The target was arsenate reductase from Alcaligenaceae.

Target sequence: MQISLYTLPNCEASKLTREAFLRAGIQFSERSAADQSPLEAPVVSTIVDRRIVAWRGHRADMIELLHALVSEGPVPAHGLSDLEEARHAVLTRHQALVQVEEHGAWPQSFLDECGDHALYRGSVVLDWLGY

Starting binder sequence: NPYAGLSPEERARAELRDSRQIGADMIIIFFHEMYERGRGSGELEREAYAASLRVMKAPNPEEALRLAREFIAAN

In silico complex, binder last:
């Protein structure tokens, strides 16, 4: 998995994100955000299981989930058959919304109530669905 | 100069790798911004992913950045 971290000098949020990546042992390439539009830092950019995973700002919650993905791997294409594994798994936004739709619920309602994030812990999705 | 101290061959490889990754990230960041503005879609994501793969296979730094800019301009 190739992870890019875009940063600016003298940016506290960029420093916090870099330090969190280093502490977790997340391999990444650091690049200047100076030429990005809009000019915001930090920005995290990666691809997980052919899905775009990105966010702006220091997000300790997203960093924790990204660390879990790096350590445990993405959810297989055929899904998970064990509920305990599903609750612990890290889902991309796409995977989370597929689960919501498959249970006959509205993706926008899920996003409104749980937040629109790049990654979700499986328990967040299952709890919202009532499991 | 991020390439200082590299042989000409090492510099060419680093420039290509860097330009490919920068171009792919431009597409990824563009898609994320469209999503934040409520203009994202599954179709746009599939197209953005495919375009990022083409950028990663570009034969030179100029083509990598051109492909990324072209995708962004078209969407």
């Amino acid at each position: 998995m190739q992870i890019s971290l875009y940063t600016l000098p003298n940016c506290e949020a960029s420093k916090l994100t870099r330090e969190a990546f280093l502490r977790a042992g997340i391999q990444f390439s650091e690049r200047s955000a100076a030429d990005q539009s809009p000019l915001e830092a930090p920005v995290v950019s990666t691809i997980v299981d052919r899905r775009i995973v990105a966010w702006r700002g220091h997000r300790a919650d997203m960093i924790e989930l990204l660390h879990a993905l790096v350590s445990e791997g993405p959810v297989p294409a055929h899904g998970l058959s064990d509920l305990e594994e599903a609750r612990h798994a890290v889902l991309t936004r796409h995977q989370a919304l597929v689960q919501v739709e498959e249970h006959g619920a509205w993706p926008q309602s899920f996003l409104d109530e749980c937040g629109d994030h790049a990654l979700y812990r499986g328990s967040v999705v299952l709890d919202w669905l009532g499991y | 100069n991020p390439y200082a101290g590299l042989s000409p061959e090492e510099r060419a490889r680093a420039e290509l790798r860097d330009s490919r990754q920068i171009g792919a990230d431009m597409i990824i960041i563009f898609f994320h911004e469209m999503y934040e503005r409520g203009r994202g879609s599954g179709e746009l994501e599939r197209e953005a992913y495919a375009a990022s793969l083409r950028v990663m296979k570009a034969p030179n730094p100029e083509e990598a950045l051109r492909l990324a800019r072209e995708f962004i301009a078209a969407n």

All structures and binding outcomes described here were predicted by computation, and none were measured.

## Variant 1: D25P

D25, in the binder's first helix, hydrogen-bonded to the target's strand residues S4, Y6 and S45 and packed against Y6. Following D25P, the binder was predicted to bind far more weakly than the starting design, which remained the baseline. No reliable pose was obtained. Proline cannot make the hydrogen bonds of aspartate and also distorts helices, and either effect could have contributed.

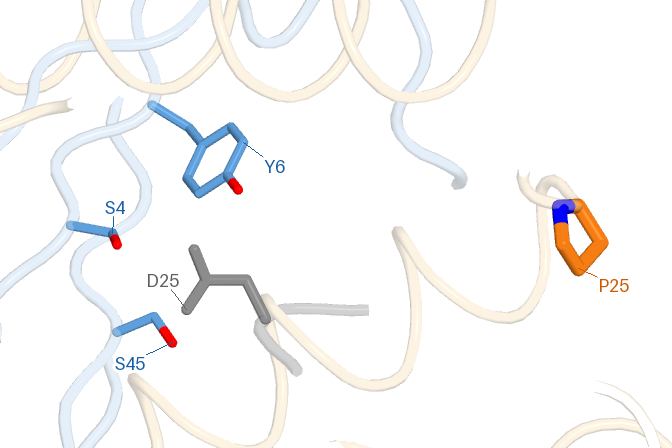
D25P placed in the baseline pose near target S4, Y6 and S45, with the old side chain in gray, the new one in orange and target residues in blue. The close-ups each come from a single predicted structure, whose polar contacts are dashed; the text counts only contacts that most of the models share.

## Variant 2: Y35I

Y35, later in the binder's first helix, packed against and hydrogen-bonded to R93 in a target helix. With Y35I, the modelled complex was more stable, and this variant became the baseline. I35 kept the packing on R93 without the hydrogen bond. Elsewhere, binder H32 gained a hydrogen bond to the backbone of target A54, while binder D18 and D25 gained packing on target R31 and S45, respectively. Removing the bulky ring may have let the helix settle more closely against the target's strands.

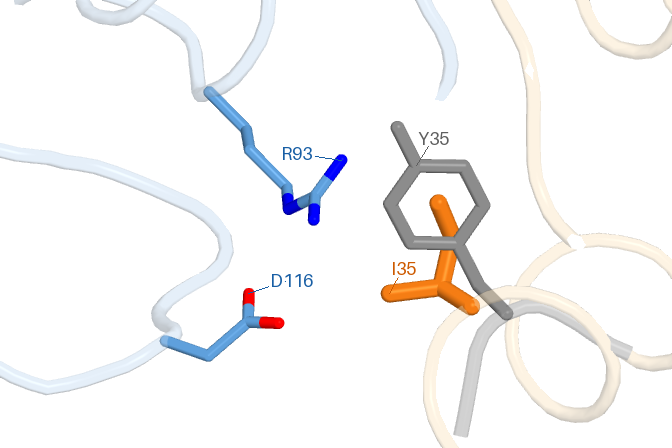
Y35I with target R93 and D116.

## Variant 3: I28P

Binder I28, in the first helix, lay against target S45, I47 and I52. I28P left the predicted hold on the target far looser than that of the baseline, and it was discarded. The variant could not be placed on the target with confidence. Proline lacks the backbone NH needed for helical hydrogen bonding, so it probably disrupted the helix carrying most of the interface.

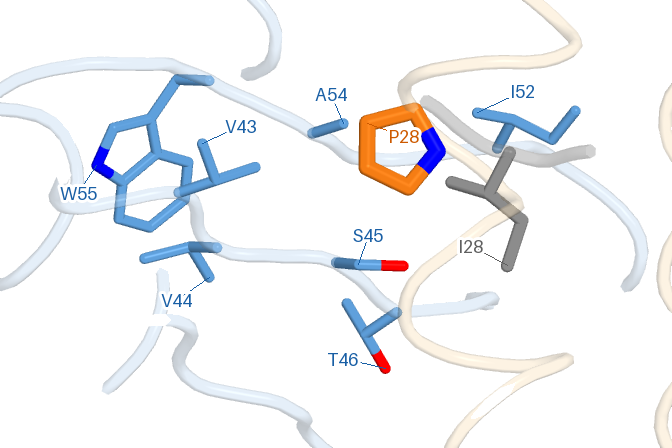
I28P placed in the baseline pose near target S45, I52 and A54.

## Variant 4: D18Q

D18, early in the binder's first helix, packed against target R31 and formed a salt bridge with it. Given D18Q, the model expected essentially unaltered binding, and the baseline was retained. Q18 only grazed R31, but binder D25 took up a salt bridge with that arginine, and binder H32 gained packing on target W55. These new contacts may have offset the loss of the charge pair at position 18.

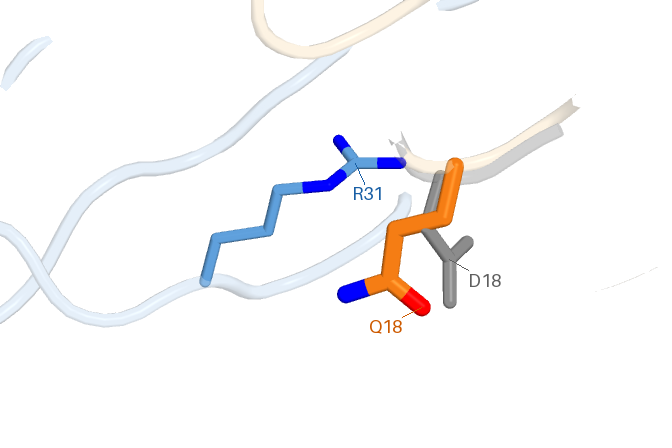
D18Q with target R31.

## Variant 5: E45I

E45, in the binder's second helix, formed a salt bridge with target R51, hydrogen-bonded to the backbone of target I52 and packed against both. E45I was a large setback for predicted binding and was not kept. No dependable binding arrangement emerged. Isoleucine can pack, but it can neither pair with arginine nor accept a hydrogen bond, which suggested that the polar contacts were the important ones.

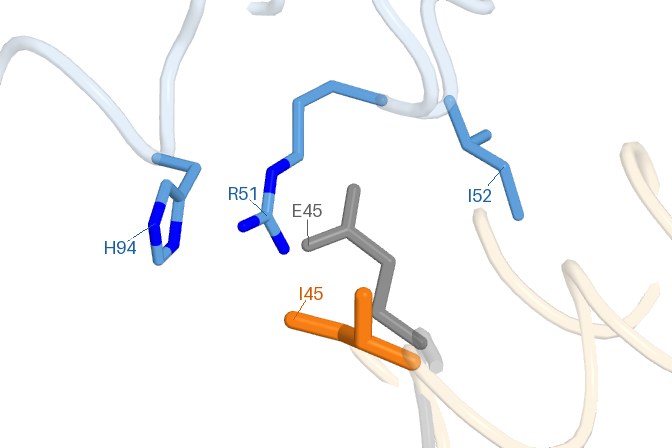
E45I placed in the baseline pose near target R51, I52 and H94.

## Variant 6: E45T

The same binder glutamate, which engaged the side chain of target R51 and the backbone of target I52, was changed to threonine. The E45T variant was predicted to bind far worse than the baseline and was dropped. Its position on the target was uncertain. Threonine can form hydrogen bonds, but it is short and uncharged. Taken with E45I, this pointed to a need for glutamate's charge, its reach or both, although both replacements are also β-branched and less suited to a helix.

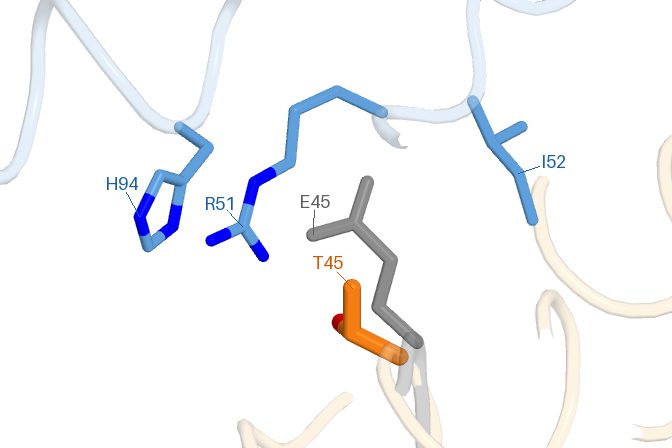
E45T placed in the baseline pose near target R51, I52 and H94.

## Variant 7: I29K

Binder I29, in the first helix, packed against the target's strand residue V43. Following I29K, computed binding was much weaker, and the baseline stood. The model found no convincing pose. Lysine would have brought a long, charged side chain to a nonpolar contact close to target R56, and it probably suited this site in neither shape nor charge.

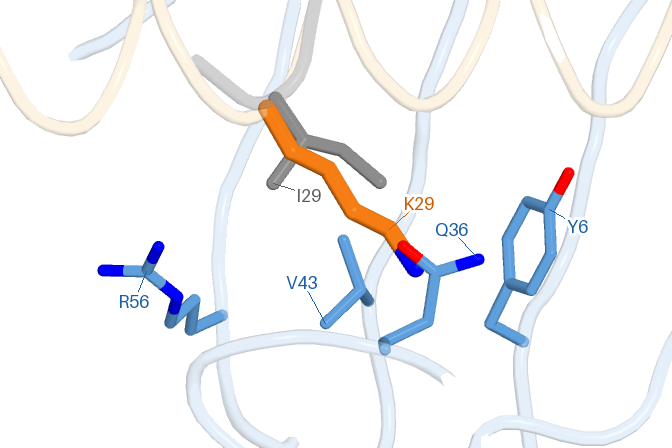
I29K placed in the baseline pose near target Y6, V43 and R56.

## Variant 8: I22M

In the baseline, I22 of the binder's first helix made only marginal contact with target Y6 and R31. With I22M, the complex was expected to be about as stable as before, and the change was not adopted. M22 brushed target Y6 and Q36, while binder D18 lost its packing on target R31. The longer, more flexible side chain apparently found no surface to settle against.

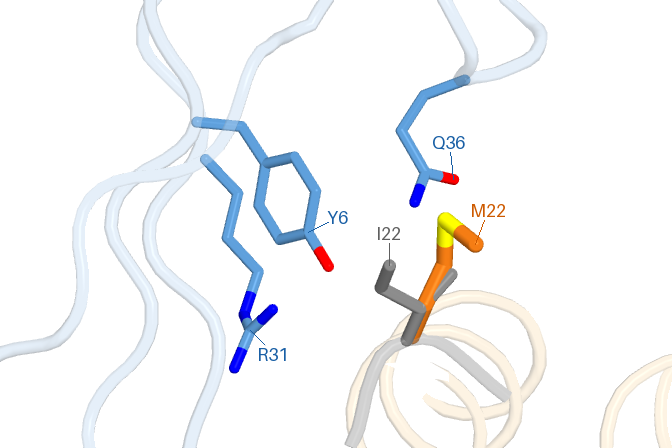
I22M with target Y6, R31 and Q36.

## Variant 9: E33D

Binder E33, in the first helix, packed against P38 in a target loop and formed a salt bridge with target R56. E33D left the predicted hold on the target tighter, and the variant carrying both Y35I and E33D became the baseline. D33 kept the salt bridge but no longer packed on P38. Binder H32 gained packing on target W55, and binder E36 lost its own salt bridge to R56. Aspartate offers the same charge on a shorter, less flexible side chain, which may have held R56 in a more favorable geometry.

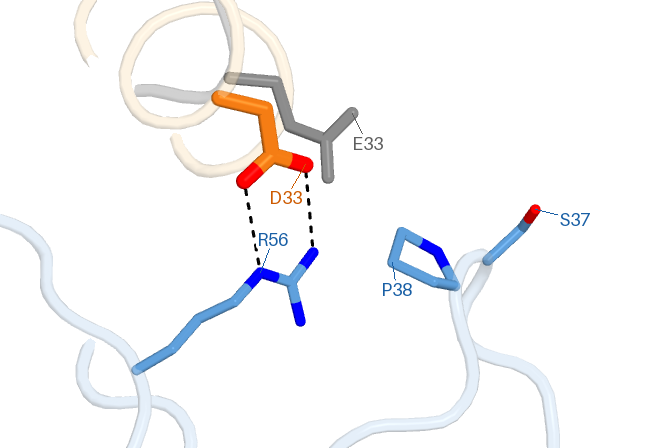
E33D with target S37, P38 and R56.

## Variant 10: D33L

Binder D33, whose contact was the salt bridge to target R56, was changed to leucine. Given D33L, the model expected greatly diminished binding, so aspartate was retained. L33 scarcely reached R56. Binder E36 recovered its salt bridge to that arginine, and binder I29 gained packing on target L39, but these did not compensate. The result suggested that a negative charge was needed at position 33 itself.

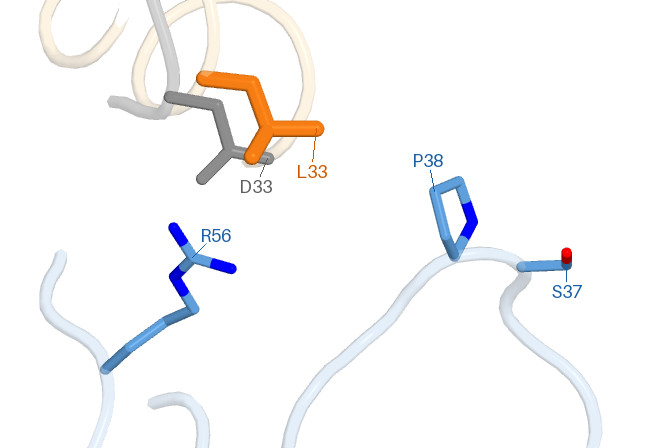
D33L with target S37, P38 and R56.

## Variant 11: I28R

Binder I28, which rested on target S45, I47 and I52, was changed to arginine. In the prediction, I28R was a neutral change, and it was not carried forward. R28 still packed on I47 and I52, probably through the aliphatic part of its side chain, but no longer on S45. Binder Q21 gained a hydrogen bond to target Q2, and binder I22 replaced I29 in packing on target Y6. Binder R17 also came close to the like-charged target R31. Set beside I28P, this suggested that the position needed an intact helix and some nonpolar surface more than isoleucine itself.

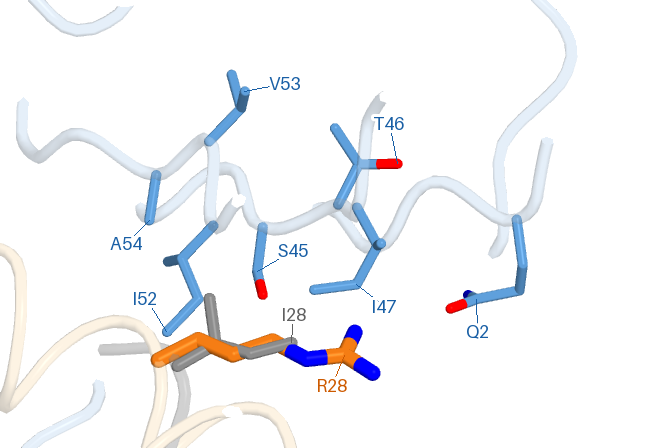
I28R with target S45, I47 and I52.

## Variant 12: I35R

Binder I35 packed against target R93. The I35R variant was predicted to bind about as well as the baseline, which stayed in place. R35 kept that packing despite bringing two positive charges together. Binder I22 and I29 gained packing on target R31 and S45, respectively, while binder H32 lost its packing on target W55. Flexible arginine side chains can lie alongside each other with their charges solvated, which may explain the tolerance. Neither isoleucine nor arginine has the rigid ring of the original tyrosine.

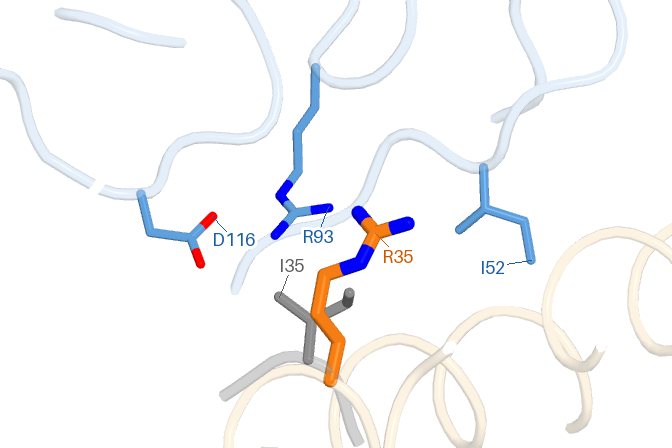
I35R with target I52, R93 and D116.

## Variant 13: I22V

Binder I22, in only light contact with target Y6 and R31, was shortened to valine. Following I22V, the binder was predicted to bind about as strongly as before, and the baseline was unchanged. V22 grazed target Y6, R31 and Q36. With methionine and valine both tolerated, this position appeared to contribute little to the interface.

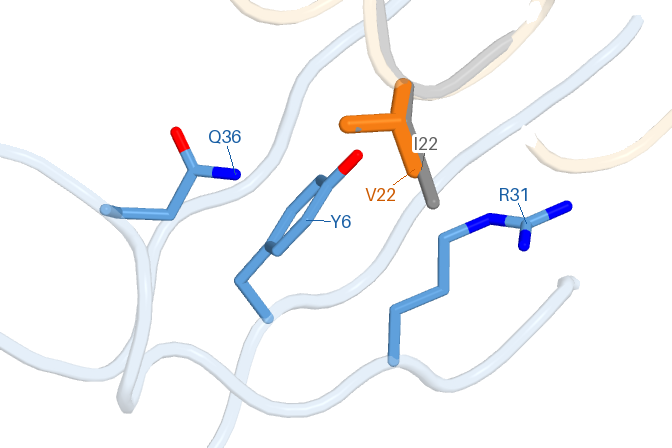
I22V with target Y6, R31 and Q36.

## Variant 14: H32L

H32, in the binder's first helix, hydrogen-bonded to the backbone of target A54 and packed against target A54 and W55. With H32L, the modelled complex was about as stable as the baseline, and histidine was kept. L32 lost the hydrogen bond but packed on target A54, W55 and R56. Binder E36 regained its salt bridge to R56, and binder I22 packed on target R31, while binder D25 and I29 lost packing on target S45 and Y6, respectively. Broader nonpolar contact along the strand may have made up for the missing hydrogen bond.

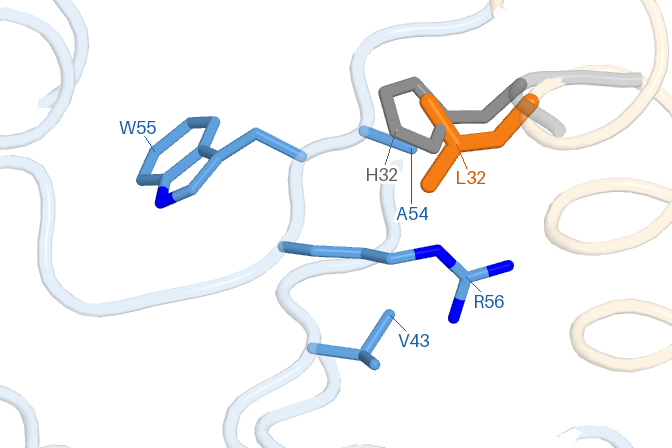
H32L with target V43, A54, W55 and R56.

## Variant 15: I29Y

In the baseline, binder I29 packed against target Y6 and V43. I29Y left the computed hold on the target far looser and was rejected. No trustworthy pose was found. The aromatic ring was probably too large for the available space. Together with I29K, this suggested a site suited to a compact aliphatic side chain.

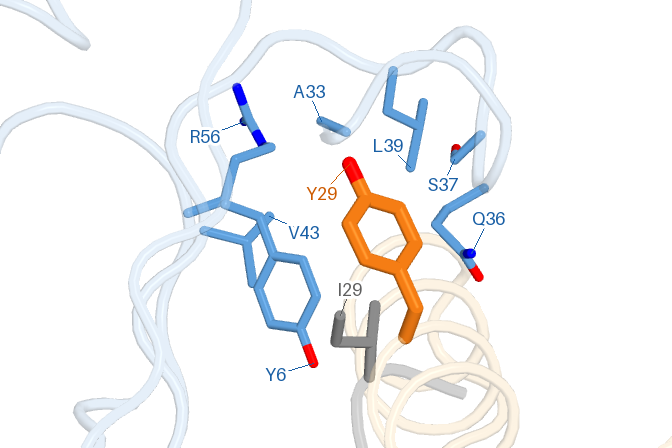
I29Y placed in the baseline pose near target Y6, L39, V43 and R56.

## Variant 16: D25K

Binder D25 hydrogen-bonded to target S4, Y6 and S45 and packed against the latter two. Given D25K, the model expected sharply diminished binding, and the change was not kept. The variant had no well-defined placement on the target. Lysine is longer than aspartate, cannot accept hydrogen bonds from these hydroxyl groups and would put a positive charge near target R31. Because lysine suits helices, the result suggested that losing the carboxylate was damaging even without the distortion expected from proline.

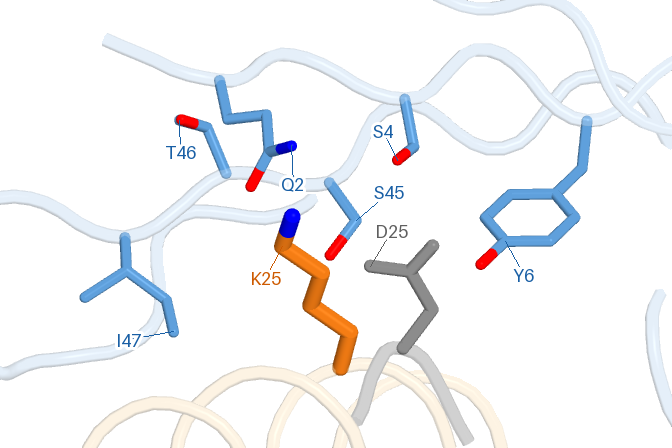
D25K placed in the baseline pose near target S4, Y6 and S45.

## Final design

The best design overall carried Y35I and E33D. It was predicted to bind far better than the starting design, and its interface was modelled with confidence.

Final binder sequence: NPYAGLSPEERARAELRDSRQIGADMIIIFFHDMIERGRGSGELEREAYAASLRVMKAPNPEEALRLAREFIAAN

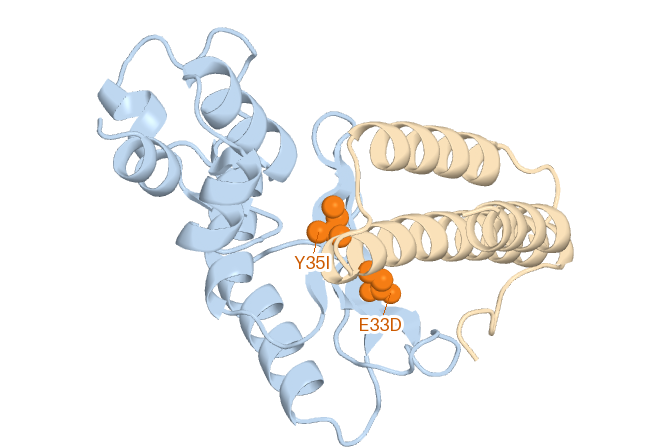
The whole final complex, with the target in pale blue, the binder in pale orange and the side chains changed by Y35I and E33D as orange spheres.

## What the predictions favored

The predictions favored acidic binder residues at three sites: D25 against the hydroxyl groups of target S4, Y6 and S45; D33 against target R56, where aspartate outperformed glutamate; and E45 against target R51 and the backbone of I52. They also favored a compact aliphatic side chain at binder position 29, packed on target Y6 and V43.

Other binder positions were more permissive. Isoleucine or arginine served at 28, against target I47 and I52, and histidine or leucine served at 32, against target A54 and W55. At 35, beside target R93, isoleucine improved on tyrosine and arginine did about as well as isoleucine. Positions 18 and 22 were insensitive to the changes tried. Binder Q21, F31 and Y49 also packed on the target but were never varied, so their importance remained unknown.

The predictions argued against removing the negative charge at binder positions 25, 33 or 45, placing a charged or bulky residue at 29, and introducing proline into the middle of the first helix.